# Stepwise substitutions in a minibinder against a Knr4/Smi1-like protein

The target was a bacterial Knr4/Smi1-like domain-containing protein.

Target sequence: MFHKQFDVLLSRMARSEVAVAADLVGCNAAEIAAIESKYKIQIPSIYRRYLEIMGHKSGRLFTSDHAAAFYPYVLNLTADFRTEMRDLNPPPSFALPGDALIICCRLGEQFEFIRCNSPDESIVYYFNSWNWDIVESTESIIAWLDRWCCAAEEAIASGYYKASPNGTAP

Starting binder sequence: LKDIDNIADYEAFAELAKEAYEEVKRENGGRVDTDEFAERAFDIAYDRMGIDGDEYANAVKLFDIVREVYLGN

Predicted complex (target, then binder):
Amino acid sequence: MFHKQFDVLLSRMARSEVAVAADLVGCNAAEIAAIESKYKIQIPSIYRRYLEIMGHKSGRLFTSDHAAAFYPYVLNLTADFRTEMRDLNPPPSFALPGDALIICCRLGEQFEFIRCNSPDESIVYYFNSWNWDIVESTESIIAWLDRWCCAAEEAIASGYYKASPNGTAP
Amino acid sequence: LKDIDNIADYEAFAELAKEAYEEVKRENGGRVDTDEFAERAFDIAYDRMGIDGDEYANAVKLFDIVREVYLGN
């Protein structure tokens, strides 16, 4: 089922100039195993598929909004976040679930995560460090990728990639 | 690209973030949307200081400064 959903997403990305196949660089099995070993988790199959297709590079996807979603960021984000939480004064009352994997951080304050040993393993949760509230969500990982694809399409439409001094913004 | 990890860079970015705050304020009739302000400040960190705002350790430090600038106004 999710293989067809990825085909639709990739077709959209190509049509809207977000990415063509040559732009995509996936993670290898050792890199994915490193995440699983570090956090003692099983990565949900649909997120694993995303990593395999484009976890290192995804064209313009995740490149215009100060989002950190690529490997090796995803390898370290969750551990780094837990360390920073421990060092805050006063520490917030927020508690990231023990089986959470943070899959995107934006602007150092917007976080998206999945649950890896949970009935909700396909849902992407959101919180931010302005108010520390986990937002109730039914967003699937495919819907999450579609939302970021929309953000990339908006960045293209606004001239972000053409107005950059190097013309191909990082 | 570089990390943000010393007092001089913190102070330099704080001044640029204040400029970003005032710019967003002028563009929006005195209102400052937190997301728009933070995006502007992170763009400046990249463009003017070469700081990698995608790196989590840098992003957290940049955001701490962004928050302090916002709350100080």

All structures and binding outcomes described here were predicted by computation, and none was measured in an experiment.

## 1. Y46M and E55L

Combining Y46M in the binder's helix 2 with E55L in the following loop made the modelled interaction much weaker. Y46 had rested against target P170, and E55 had grazed target Y73. The variant could not be placed reliably on the target, and the effect of losing the aromatic ring could not be separated from that of losing the charge.

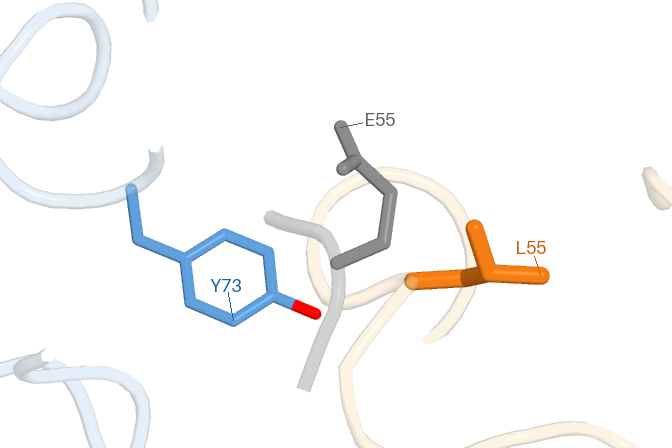
E55L near target Y73, overlaid on the earlier pose, with the old side chain gray, the new one orange and the target's residues blue. Only one of the repeated predictions is pictured each time, with dashes for its possible hydrogen bonds; the text follows the consensus of the predictions, so the two can differ.

## 2. G53T

Predicted affinity decreased sharply with the loop substitution G53T. G53 had made no consistent contact with the target, so lost contacts did not explain the result. Glycine allows backbone angles that β-branched threonine disfavors, and the turn between helices 2 and 3 may have needed that freedom.

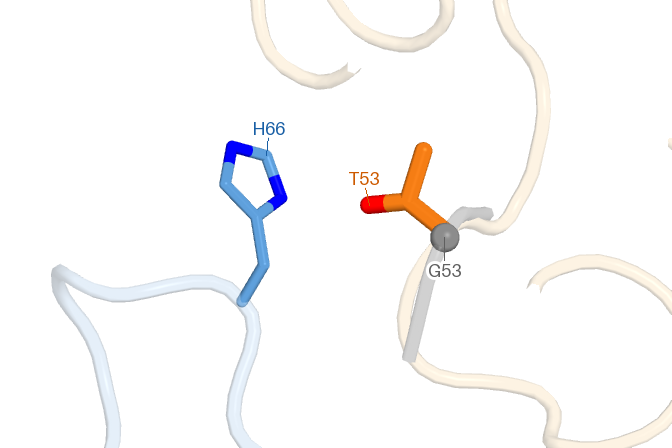
G53T superimposed on the earlier pose, with target H66.

## 3. Y46V and R67V

The variant carrying Y46V in helix 2 and R67V in helix 3 was a far poorer predicted binder. Y46 had touched target P170, while R67 had hydrogen-bonded to target S129 and lain against W130. Valine is short, offers no side-chain hydrogen bonds and suits helices poorly, so either substitution could have been responsible.

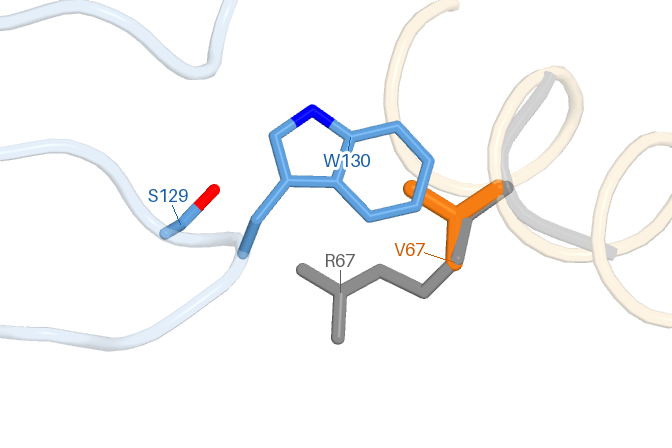
R67V overlaid on the earlier pose, beside target S129 and W130.

## 4. A59F

A59F, in helix 3, was predicted to be strongly deleterious. The alanine had only brushed target L107 and G108, and no dependable complex emerged with phenylalanine. A light contact need not mean spare room: the ring was probably too large to fit against this target loop.

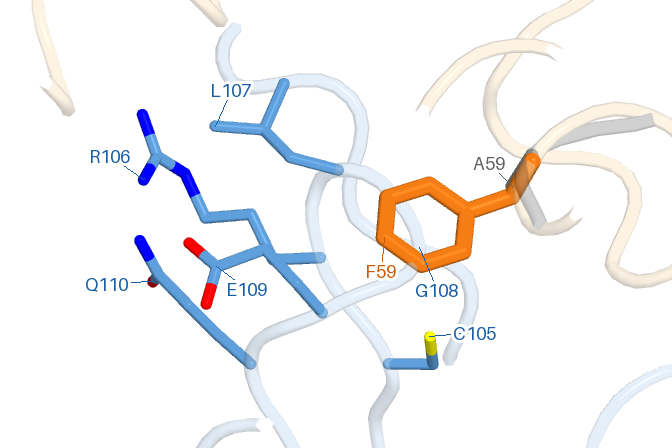
A59F placed on the earlier pose, with target residues C105 through Q110.

## 5. F42I

With F42I in helix 2, the modelled interaction became much weaker. F42 had packed against target H66 and L107, whereas the variant had no well-defined binding mode. Isoleucine is also hydrophobic, which suggested that the reach or flat shape of the ring mattered.

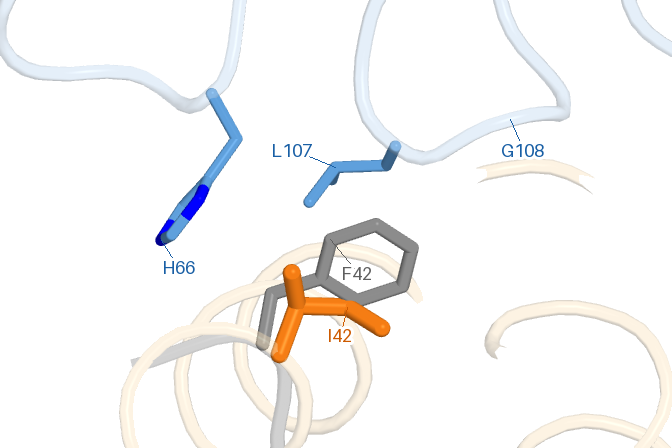
F42I superimposed on the earlier pose, near target H66, L107 and G108.

## 6. F42T

F42T was expected to reduce affinity greatly. The binder's position again became uncertain. Smaller and more polar than isoleucine, threonine presumably could not cover target H66 and L107 as phenylalanine had.

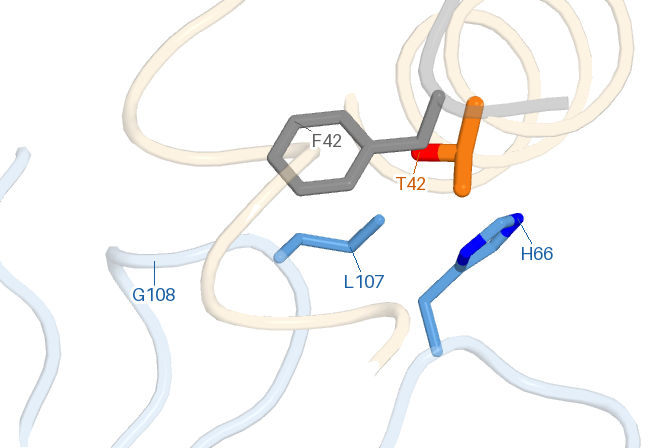
F42T overlaid on the earlier pose, with target H66, L107 and G108.

## 7. Y56F and F63E

Two helix 3 substitutions, Y56F and F63E, together gave a much poorer predicted binder. Y56 had nestled among target L77, D80, F81, C105 and F111, and F63 had covered target G108, E109 and W130. Y56F removed only a hydroxyl, whereas F63E put an acid near target E109. Charge repulsion was a plausible cause, but the pair yielded no reliable structure and neither change was tested alone.

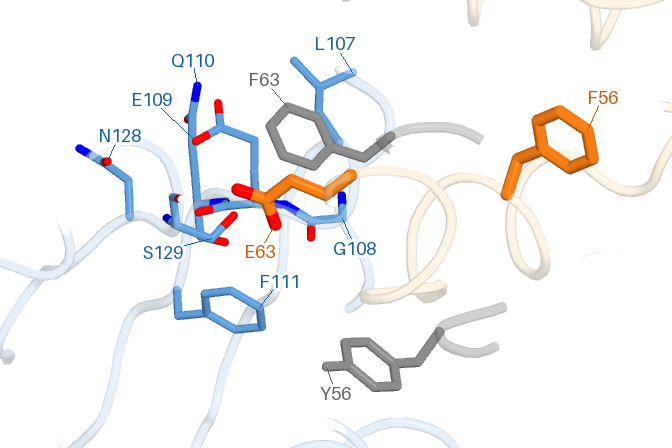
Y56F and F63E on the earlier pose, with target L107 through F111, N128 and S129.

## 8. T34R and D54G

Predicted affinity increased when T34R in helix 2 was paired with D54G in the loop. R34 packed against target W130, as threonine had. G54 kept faint contacts with target H66, A68 and Y73 but not A67, and the neighboring binder residue E55 gained a hydrogen bond to Y73. Glycine may have let the loop settle, or the less negative binder may have suited the target's acidic residues. Neither substitution could be credited alone, and this variant replaced the starting sequence as the working design.

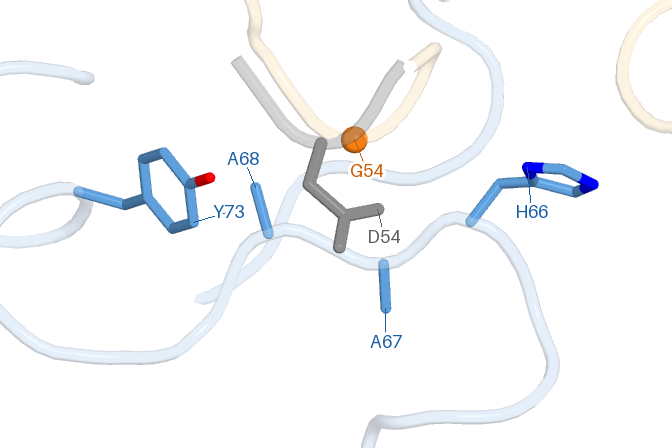
D54G with target H66, A67, A68 and Y73.

## 9. F42R and E55L

Adding F42R and E55L to the working design was predicted to be highly deleterious. The pair removed the ring that lay on target H66 and L107 and the carboxylate that hydrogen-bonded to target Y73, leaving no convincing bound arrangement. The single substitutions at position 42 suggested that losing the ring could have sufficed, although E55L may have contributed.

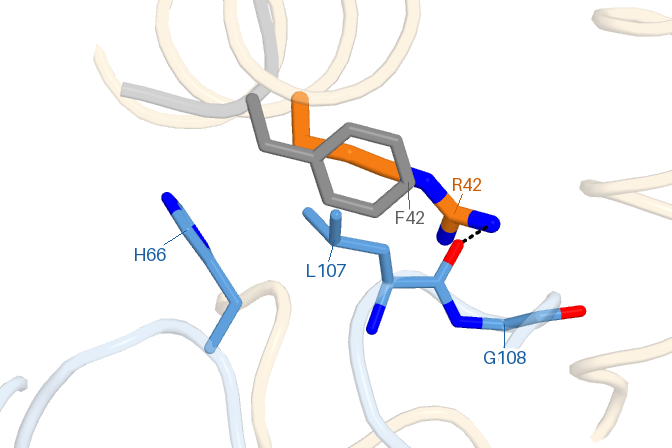
F42R beside target H66, L107 and G108.

## 10. F42N

F42N made the modelled interaction far weaker. No trustworthy placement was found for the variant. The amide of asparagine is planar, but it is small and polar, and it apparently could not replace a broad aromatic face against target H66 and L107.

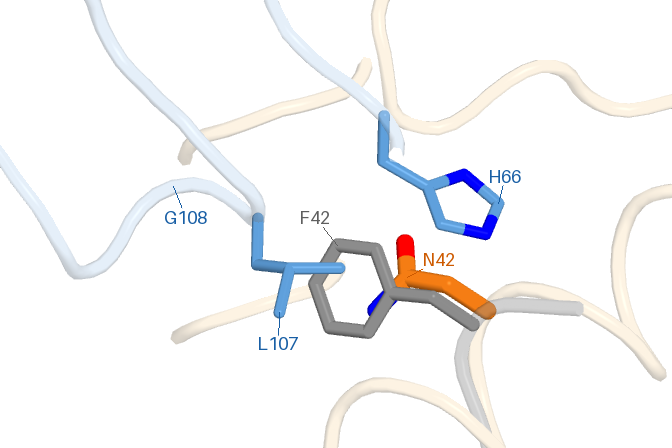
F42N near target H66, L107 and G108.

## 11. F63R

F63R, in helix 3, produced a much better predicted binder. Arginine gave up phenylalanine's contact with target W130 but still packed against G108 and E109, adding a salt bridge to target E84 and a hydrogen bond to the G108 backbone. Binder R34 and R67 both gained salt bridges to target E109, and R67 regained a hydrogen bond to target S129. A long cationic side chain seemed to suit this acidic patch, consistent with the repulsion proposed in step 7. F63R joined the working design.

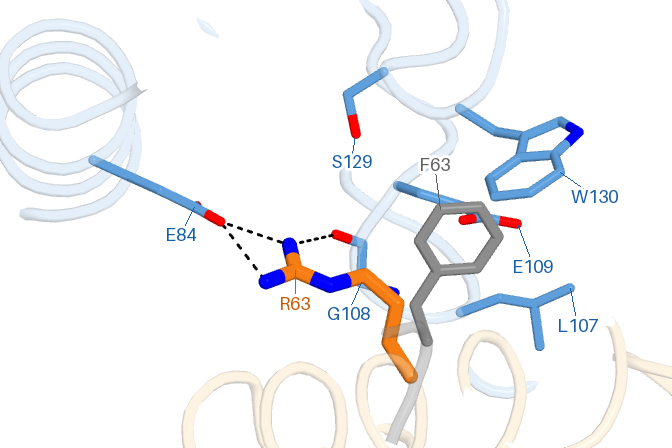
F63R among target E84, G108, E109 and W130.

## 12. R34P

Predicted affinity decreased with R34P. Proline still touched target W130, but the salt bridge to target E109 disappeared, as did the contact between binder L71 and W130. The missing charge probably mattered, and proline may also have altered the backbone of helix 2.

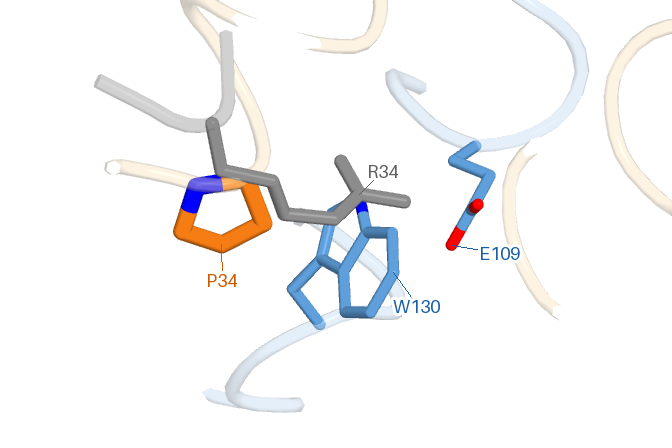
R34P with target E109 and W130.

## 13. E55W and R63K

Together, E55W and R63K were expected to reduce affinity substantially. In the loop, W55 packed against target Y73 without glutamate's hydrogen bond. K63 kept the salt bridge to target E84 but lost the hydrogen bond to the G108 backbone and the packing against E109. Lysine preserves arginine's charge without its flat array of hydrogen-bond donors, which may have been the difficulty, though the bulky tryptophan could equally have been at fault.

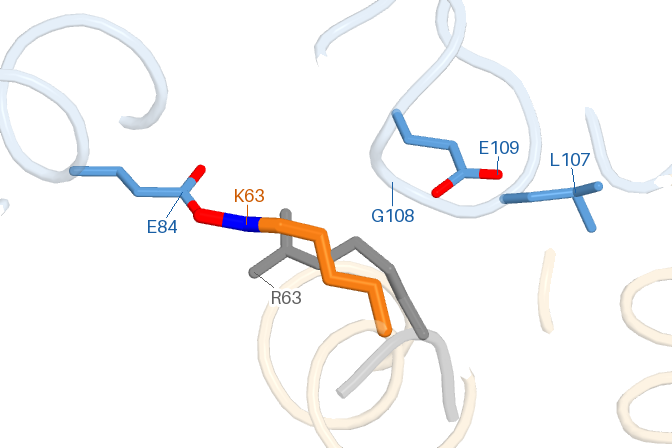
R63K near target E84, L107, G108 and E109.

## 14. R67M

The modelled interaction became much weaker with R67M. Methionine maintained the packing against target W130 but formed neither the salt bridge to E109 nor the hydrogen bond to S129. This single substitution therefore pointed to arginine's charged tip as a major contributor at this helix 3 position.

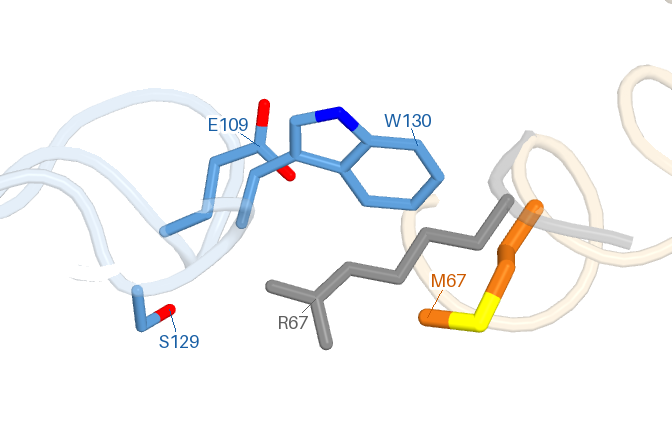
R67M beside target E109, S129 and W130.

## 15. Y56N

Y56N was predicted to be roughly neutral. In the working design, Y56 had touched target L77, D80, C105 and F111. Asparagine reached only L77, while binder Y46 picked up a contact with target N166. The contacts did not readily explain why so much packing could be spared. The working design kept Y56.

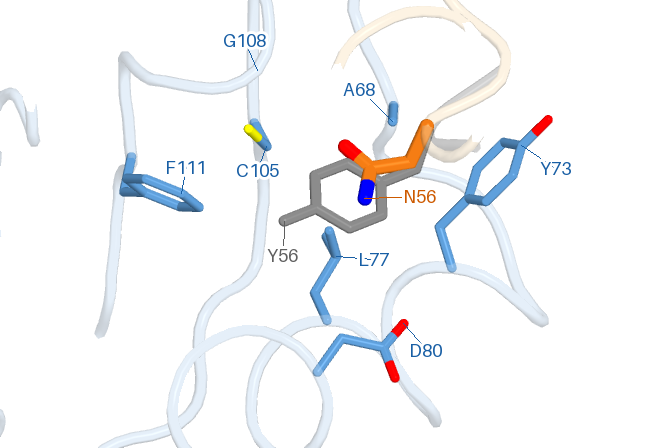
Y56N with target residues including L77, D80, C105 and F111.

## 16. E39K

The charge reversal E39K, in helix 2, was expected to enhance affinity. E39 had formed a salt bridge with target R106 but had also sat close to the negative charge of target D65. Lysine instead packed against D65 and hydrogen-bonded to the backbone of target S64.

Nearby, binder D35 recovered its salt bridge to target R106 and no longer crowded target E109. Binder D43 gained a hydrogen bond to target Y160, and binder Y46 came to rest on target H66. Relief of two repulsions, with R106 still paired, probably accounted for the gain. E39K was carried forward.

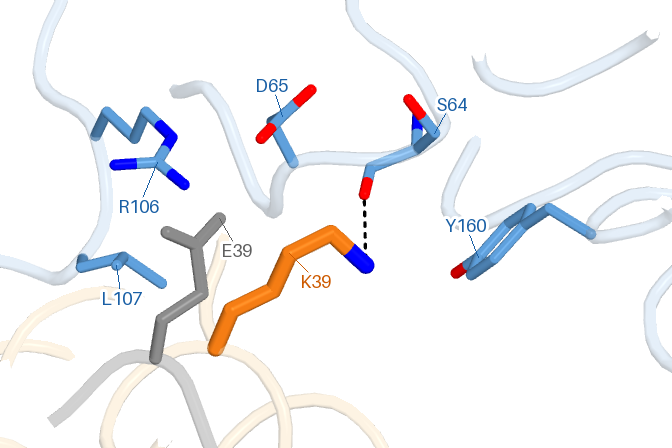
E39K near target S64, D65, R106, L107 and Y160.

## 17. D43P

D43P gave a poorer predicted binder. D43 had hydrogen-bonded to target H66 and Y160 through its side chain and to H66 through its backbone, whereas proline made no lasting contact. Along helix 2, D35 lost its salt bridge to target R106, K39 its hydrogen bond to target S64, and F42 its packing against target H66. K39 also approached the like-charged R106. Such widespread changes suggested a distorted helix, which a new contact between binder D52 and target Y73 did not offset. The substitution was not kept.

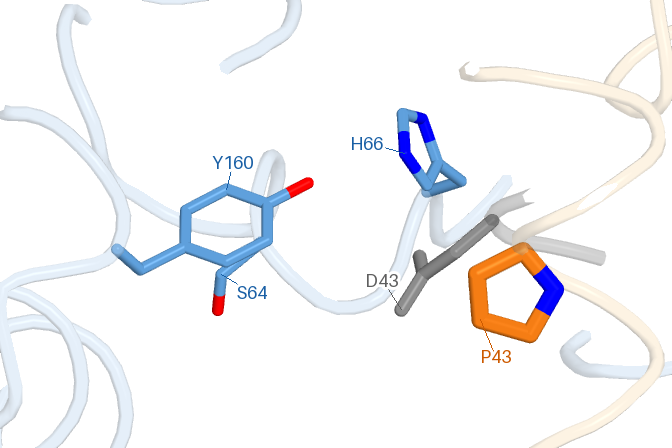
D43P with target S64, H66 and Y160.

## What the predictions favored

The highest-ranked variant carried T34R, E39K, D54G and F63R, and was a far better predicted binder than the starting design.

Final binder sequence: LKDIDNIADYEAFAELAKEAYEEVKRENGGRVDRDEFAKRAFDIAYDRMGIDGGEYANAVKLRDIVREVYLGN

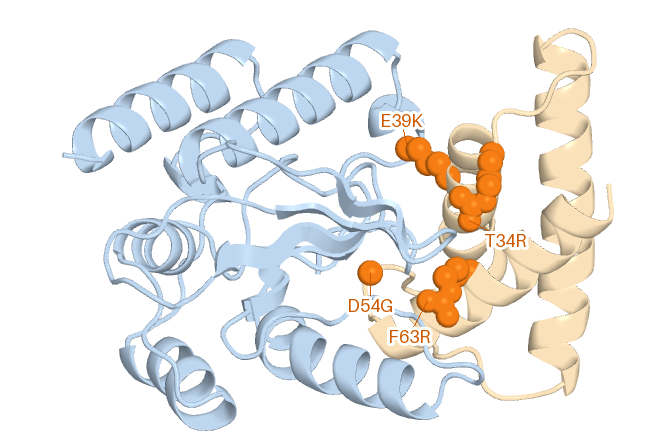
The final complex, with the target pale blue, the binder pale orange and the side chains that differ from the start as orange spheres.

The predictions favored positive side chains facing the target's acidic residues. On helix 3, R63 engaged target E84 and the G108 backbone, while R67 engaged target E109, S129 and W130. At both positions, arginine outperformed a side chain that offered packing alone. On helix 2, R34 paired with target E109 and K39 lay against target D65, leaving binder D35 to satisfy target R106.

The preferred design also kept an aromatic ring at binder position 42 against target H66 and L107, a hydrogen-bonding aspartate at 43, a small residue at 59 and glycine at 53. G54 was favored only in combination with R34, and the roles of Y46 and E55 were never isolated. Position 56 tolerated asparagine despite tyrosine's extensive packing.

The changes to avoid, according to the predictions, were nonaromatic replacements at 42, threonine at 53, a bulky ring at 59, loss of the charged group at 67, proline at 34 or 43 and, probably, an acid at 63.